The target is the LysM peptidoglycan-binding domain-containing protein from a Chloroflexota bacterium.

Target sequence: MPRSEGGSGVDQPTTEQPTETERVMEQRRGERGGSGTTSMKTYTVKSGDTLSDIAQSEMGDANRWPELYAANKEAVGKNPDLIHPGLELKIPD

Starting nanobody binder, numbered sequentially along the chain: QLQLVESGGGLVQAGGSMRLSCAASRNIFLYIVGWHRQAPGKQRELVAKIEFRETDYADSVKGRFTISRDNTKNTVYLQMNSLKVEDTAVYYCAASGIIDDEEYWGQGTQVTVSS

Predicted structure:
């Protein structure tokens, strides 16, 4: 049974041995075309917001906050509870 | 921490169907979940993966296997149809944490497809 080790719990560079999941997520982000045709909606964090609140208001389901977090993990960092006013979030479809 | 318990394996005739279940001890929606299998003498391979509302499959099972998730039961399923002898393997449920980036594995359940 795999051990639950925290040694690789941080979002380290994936060039050595990225997981299947990380490769898929990186591929999706990199292949959006990048110009003006994107459906990439954004939201600017307001005072008192949580990711759950934003998922409810912008995605229609508070329980989608882990998806919101995964799309913004680099901007939010390791703790999904630590978002600040002014932070700009990408809202997944 | 997260515990995964597979069930539903066993013996099935070729052409038959079987559903595997992976019950999680806590909020499964915080994890990217996959089914892996290991046949005798072979390396373990990813069979199916569910990440939020997206699914992905190995070419060898596309159109025959379906992964799904029931968040209210904290359970991920693998529906296996049109089973072939080469699908015989130990099937493992694995989860990768969205927040903690940790990987968790179940103990596995044997699927044996007889001709």
């Amino acid at each position: 049974m795999p051990r639950s080790e925290g040694g690789s719990g941080v979002d380290q560079p994936t060039t050595e041995q990225p997981t299947e999941t990380e490769r898929v997520m990186e591929q999706r982000r990199g292949e959006r075309g990048g110009s003006g045709t994107t459906s990439m909606k954004t939201y600017t964090v307001k005072s008192g917001d949580t990711l759950s609140d934003i998922a409810q208001s912008e995605m229609g389901d508070a329980n989608r906050w882990p998806e919101l977090y995964a799309a913004n993990k680099e901007a939010v960092g390791k703790n999904p509870d630590l978002i600040h006013p002014g932070l700009e979030l990408k809202i997944p479809d | 921490q997260l515990q995964l318990v597979e069930s539903g394996g066993g013996l099935v005739q070729a052409g038959g169907s079987m559903r595997l279940s992976c019950a999680a001890s806590r909020n499964i929606f915080l994890y990217i979940v996959g089914w892996h299998r290991q046949a005798p003498g072979k390396q373990r391979e990813l069979v199916a993966k569910i990440e939020f509302r997206e699914t992905d499959y190995a070419d060898s099972v596309k159109g025959r296997f379906t992964i799904s998730r029931d968040n209210t039961k904290n359970t991920v399923y693998l529906q296996m149809n049109s089973l072939k002898v080469e699908d015989t393997a130990v099937y493992y449920c694995a989860a990768s944490g969205i927040i903690d980036d940790e990987e968790y594995w179940g103990q596995g359940t044997q699927v044996t497809v007889s001709s």

Every structure and effect described here is a computer prediction, not a measurement.

## Trial 1: Ile32Tyr/Ser96Thr

Think of Ile32Tyr/Ser96Thr as a large upgrade to predicted binding. In the binder's CDR1 loop, Ile32 has no steady target contact, while Tyr32 grazes the target's Ala70. Position 96, in CDR3, has none either way. The binder adopts a different pose, but these sparse contacts don't explain the gain, and neither mutation can claim it alone. Both carry forward into the parent sequence, the base for further mutations.

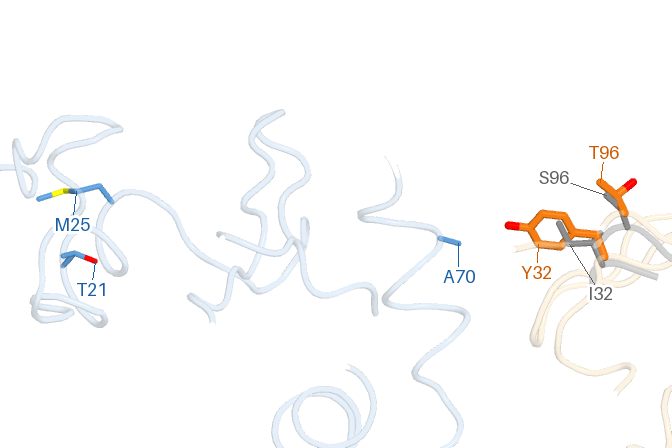
Ile32Tyr/Ser96Thr, with old side chains in gray, new ones in orange, and the target's Thr21, Met25 and Ala70 in blue. These views use one predicted model apiece and draw its polar contacts as dashes; a bond that most other predictions lack is treated as absent in the text.

## Trial 2: Phe52Asn

I'd call Phe52Asn a big loser for predicted binding. The binder's Phe52, in CDR2, rests against Pro66, Glu67 and Ala70 on a target helix. With asparagine, no reliable pose emerges, probably because a small polar amide cannot cover the same surface.

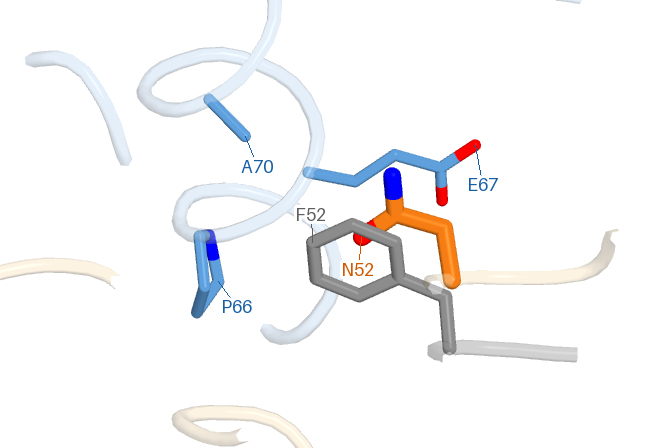
Phe52Asn beside the target's Pro66, Glu67 and Ala70.

## Trial 3: Phe52Lys

In silico, the Phe52Lys variant's affinity falls far below that of the parent sequence. Lysine could in principle pair with the target's Glu67, yet the binder can no longer be placed with confidence. A flexible, charged chain seems a poor substitute for a flat ring.

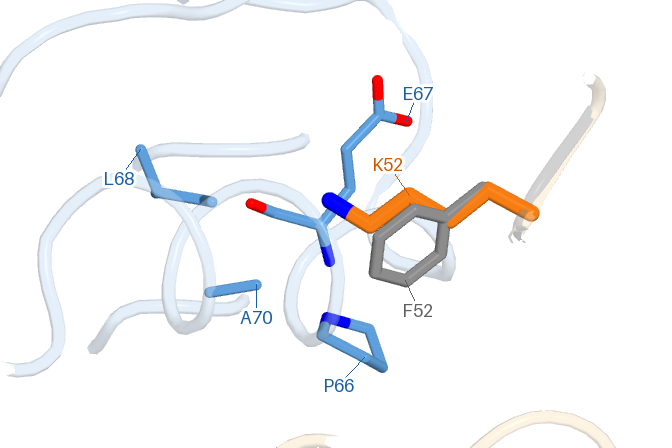
Phe52Lys laid onto the parent pose, with the target's Pro66, Glu67, Leu68 and Ala70.

## Trial 4: Arg53Thr/Ile99Pro

The binder takes on Arg53Thr/Ile99Pro, and its predicted grip loosens sharply. Arg53, in CDR2, forms a salt bridge with the target's Glu67. Ile99, in CDR3, nestles against the target's Trp65, Tyr69 and Pro80, and its backbone hydrogen-bonds to Lys73. Threonine removes a charge, while proline constrains the backbone and lacks an amide hydrogen. Either could matter, and the variant's pose is uncertain.

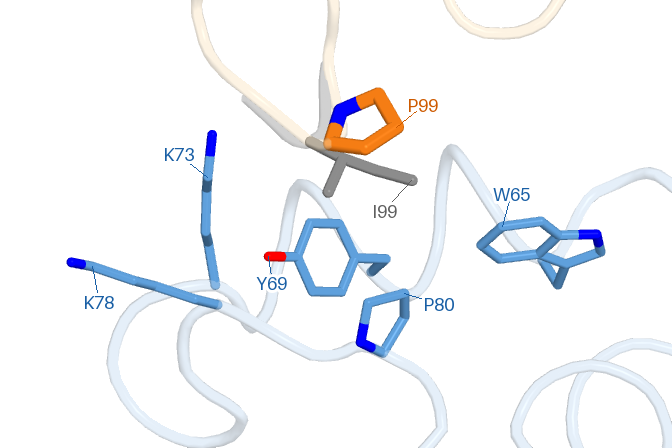
Ile99Pro laid onto the parent pose, with the target's Trp65, Tyr69, Lys73 and Pro80.

## Trial 5: Asp101Gln

The Asp101Gln variant's computed affinity drops steeply. Asp101, in the binder's CDR3, forms a salt bridge with the target's Lys73, whereas glutamine only brushes that lysine in a shifted pose. Glutamine is polar but neutral, so the missing negative charge is the likely cause.

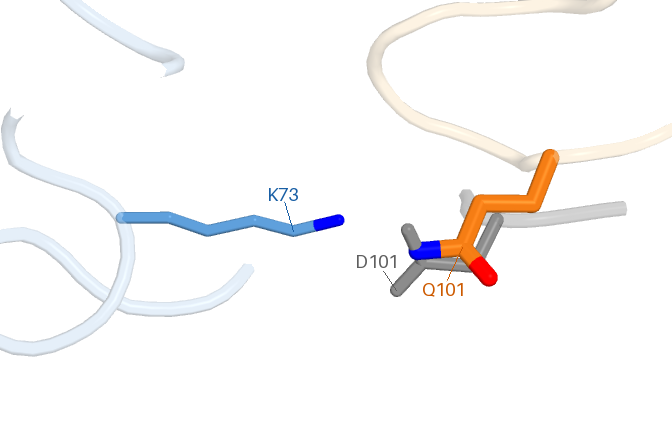
Asp101Gln with the target's Lys73.

## Trial 6: Tyr32Met/Arg53Asp

Think of Tyr32Met/Arg53Asp as a major downgrade to modelled binding. The binder loses the ring that grazes the target's Ala70 and the arginine that pairs with Glu67, leaving no dependable pose. Aspartate might suit the target's nearby Arg64 but could be repelled by Glu67. Its effect can't be separated from the methionine's.

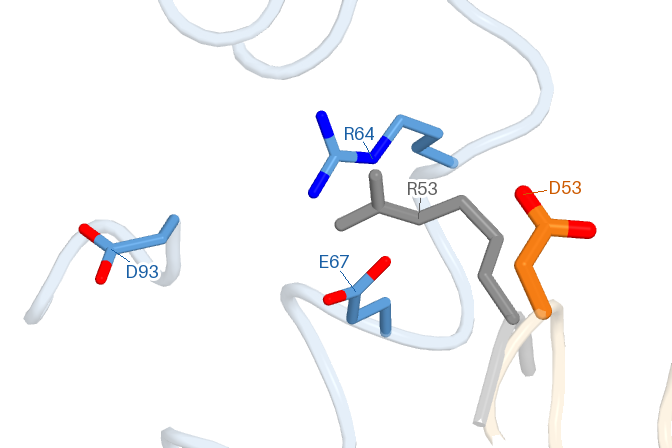
Arg53Asp laid onto the parent pose, with the target's Arg64, Glu67 and Asp93.

## Trial 7: Phe52Lys/Asp101Gln

I'd call Phe52Lys/Asp101Gln a heavy loser for expected binding. The pair removes both the ring lying on the target's helix and the charge facing its Lys73, and the pose is unresolved. Each mutation is costly alone, and combining them brings no rescue.

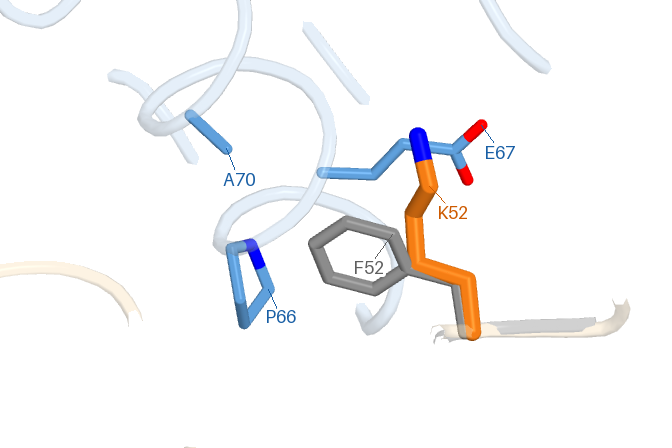
Phe52Lys from the double mutant, laid onto the parent pose beside the target's Pro66, Glu67 and Ala70.

## Trial 8: Phe52Met

The Phe52Met variant's computed affinity declines sharply relative to the parent sequence. Methionine is hydrophobic, but the variant finds no convincing fit against the target's Pro66, Glu67 and Ala70. This suggests that the patch needs phenylalanine's shape as well as its greasiness.

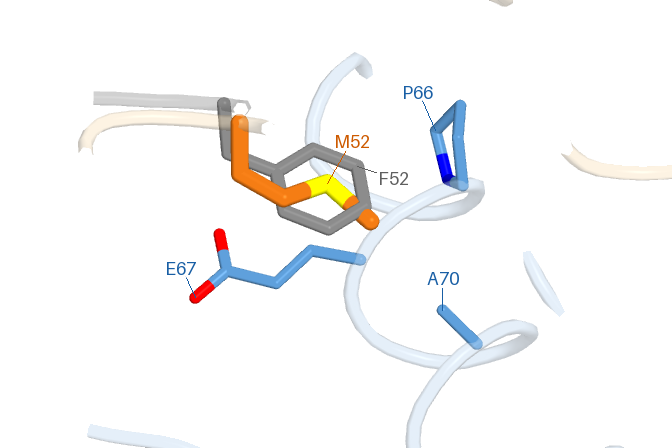
Phe52Met with the target's Pro66, Glu67 and Ala70.

## Trial 9: Phe52Ala/Ile99Leu

With Phe52Ala/Ile99Leu, the binder's modelled grip becomes much looser. Alanine strips away the CDR2 ring, while leucine moves the branch point of the side chain that meets the target's Trp65, Tyr69 and Pro80. No trustworthy pose remains. Earlier trials make the lost ring a suspect, but leucine's own effect is unknown.

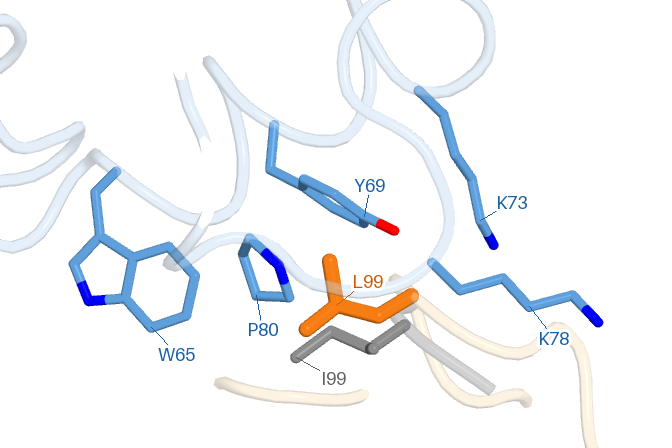
Ile99Leu laid onto the parent pose, with the target's Trp65, Tyr69, Lys73 and Pro80.

## Trial 10: Leu30Pro

The Leu30Pro variant's predicted affinity decreases greatly. The binder's Leu30, in CDR1, leans on the target's Trp65 and Pro66, whereas proline only skims Pro66. The pose shifts, and the binder's Ile99 loses its backbone hydrogen bond to the target's Lys73. Proline's short reach and rigid backbone may both contribute.

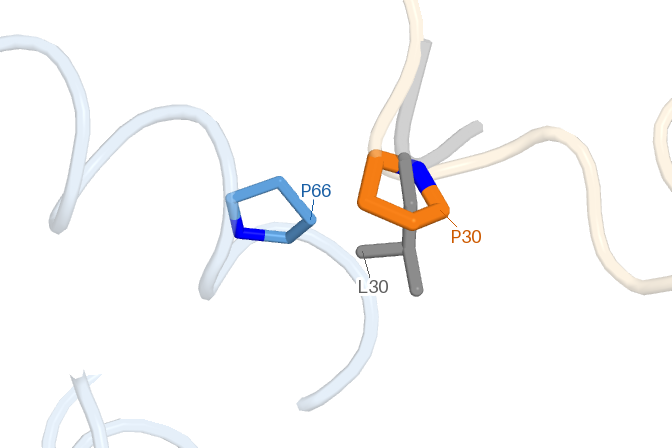
Leu30Pro near the target's Pro66, with the old binder laid onto the new pose.

## Trial 11: Phe52Glu

Think of Phe52Glu as a severe downgrade to predicted binding. An acid replaces the ring that lies against the target's Glu67, and the binder's placement becomes uncertain. Charge repulsion may add to the cost of lost packing.

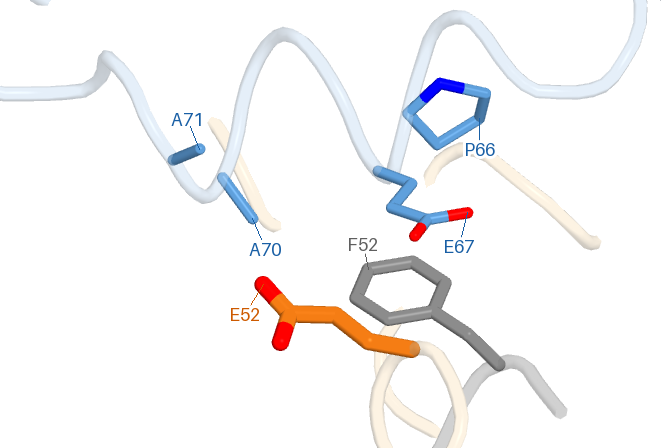
Phe52Glu with the target's Pro66, Glu67, Ala70 and Ala71.

## Trial 12: Phe52Arg

I'd call Phe52Arg a loser for computed binding, by a wide margin. Arginine offers a flat end group and a charge opposite to the target's Glu67, yet it yields no reliable pose. Neither charge appears able to replace nonpolar contact with the target's Pro66 and Ala70.

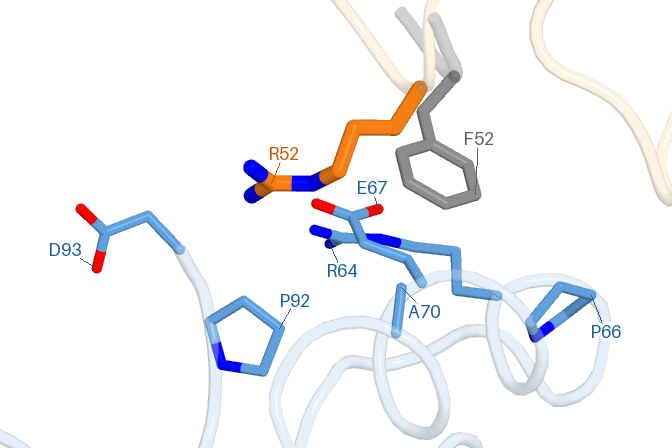
Phe52Arg laid onto the parent pose, with target residues including Arg64, Pro66, Glu67 and Ala70.

## Trial 13: Phe52His/Ile98Trp

In silico, the Phe52His/Ile98Trp variant's affinity lands far below that of the parent sequence. Histidine offers the target's helix a smaller, more polar ring. Tryptophan adds bulk in CDR3, where the binder's Ile98 backbone hydrogen-bonds to the target's Lys73. The pose is unclear, and either change could be responsible.

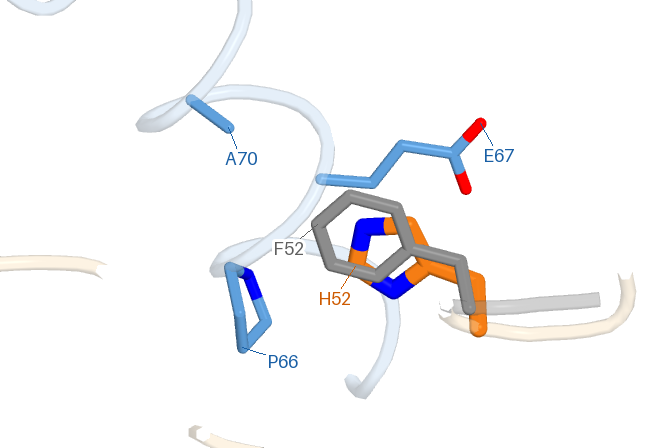
Phe52His laid onto the parent pose, with the target's Pro66, Glu67 and Ala70.

## Trial 14: Phe29Tyr

The binder takes on Phe29Tyr, and its predicted grip tightens. Phe29, in CDR1, sits against the target's Pro66. Tyrosine keeps that contact and, in a shifted pose, adds packing and a hydrogen bond with the target's Glu67. The gain plausibly comes from a hydroxyl that finds a partner while the ring keeps its job. Tyr29 joins the parent sequence.

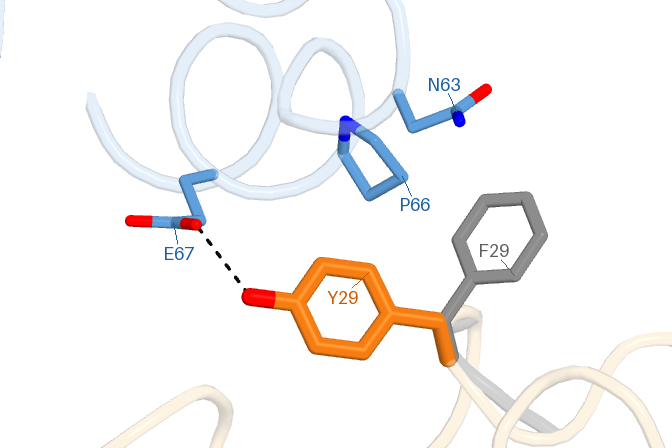
Phe29Tyr with the target's Asn63, Pro66 and Glu67, the old binder laid onto the new pose.

## Trial 15: Tyr32Val/Ile98Leu

The Tyr32Val/Ile98Leu variant's modelled affinity falls steeply. In the updated parent sequence, Ile98 presses against the target's Tyr69 and Ala70. Leucine loses both contacts and keeps only the backbone hydrogen bond to Lys73, while the binder's Val32 gives up tyrosine's light touch on the target's Ala70. The pose is different, perhaps for lack of that packing, though the blame can't be divided.

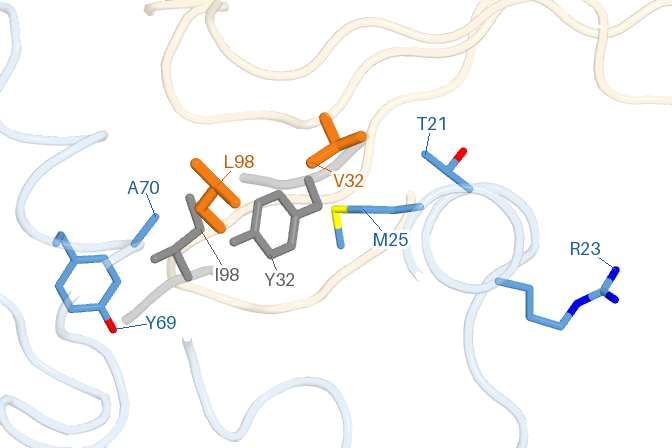
Tyr32Val/Ile98Leu with the target's Thr21, Arg23, Met25, Tyr69 and Ala70.

## Trial 16: Tyr29Asp

Think of Tyr29Asp as a downgrade to expected binding. Where tyrosine engages the target's Pro66 and Glu67, aspartate makes no lasting contact. The pose shifts, and the binder's Ile98 loses its packing against the target's Tyr69. Aspartate is probably too short here, and its charge is a poor match for Glu67.

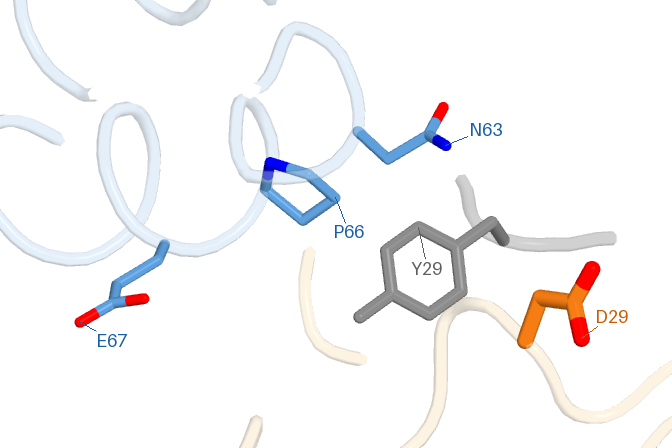
Tyr29Asp with the target's Asn63, Pro66 and Glu67.

## Trial 17: Ile98Phe

I'd call Ile98Phe a big loser for predicted binding. Phenylalanine keeps the contact with the target's Tyr69 and the backbone bond to Lys73, but trades Ala70 for Pro66. As the pose shifts, the binder's Tyr29 loses its packing and hydrogen bond with the target's Glu67, and the binder's Leu30 comes off Pro66. The larger ring seems to find room at CDR1's expense.

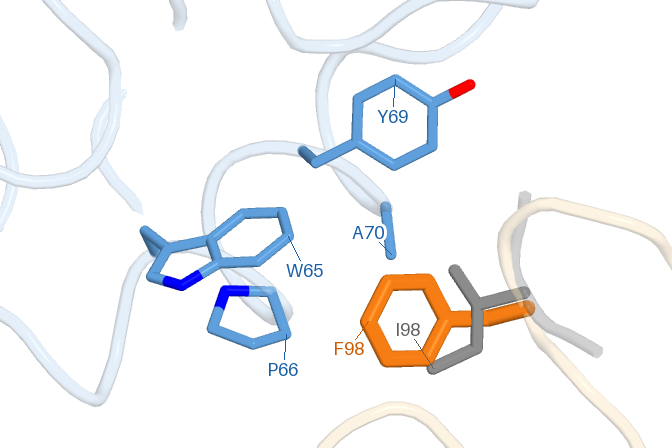
Ile98Phe with the target's Trp65, Pro66, Tyr69 and Ala70.

## What this target wants

The best design is the Ile32Tyr/Ser96Thr/Phe29Tyr variant from trial 14. Its predicted binding is far better than that of the starting nanobody, and its interface is modelled with moderate confidence.

Final sequence: QLQLVESGGGLVQAGGSMRLSCAASRNIYLYYVGWHRQAPGKQRELVAKIEFRETDYADSVKGRFTISRDNTKNTVYLQMNSLKVEDTAVYYCAATGIIDDEEYWGQGTQVTVSS

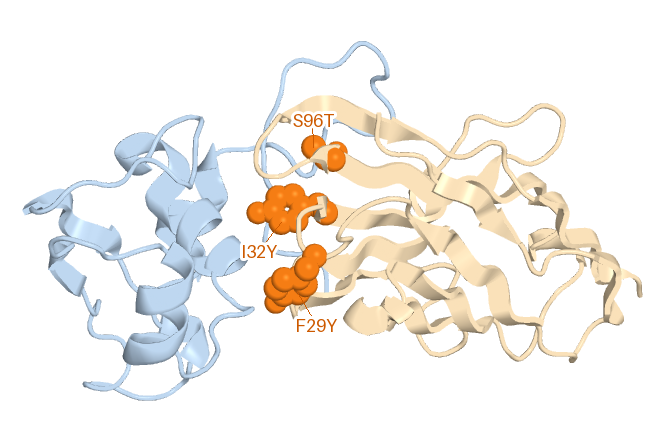
The final complex, with the target in pale blue, the binder in pale orange and the side chains changed by Phe29Tyr/Ile32Tyr/Ser96Thr as orange spheres.

The predictions favor a binder that covers the target's helical stretch from Trp65 to Lys73 with well-fitted nonpolar side chains and a few polar partners. In CDR1, that means tyrosine at 29 to engage the target's Pro66 and Glu67, and leucine at 30 against its Trp65 and Pro66. In CDR2, it means phenylalanine at 52, which outranks every replacement tried. In CDR3, it means isoleucine at 98 against the target's Tyr69 and Ala70, and a negative charge at 101 for its Lys73.

The predictions also support keeping the binder's Arg53, paired with the target's Glu67, and the binder's Ile99, against the target's Tyr69 and Pro80, although neither is mutated alone. The binder's Tyr32 and Thr96 are favored as a pair despite little direct contact.

The changes they disfavor are polar, charged or flexible replacements at binder position 52, proline at 30, aspartate at 29, a bulky ring at 98 and loss of the charge at 101.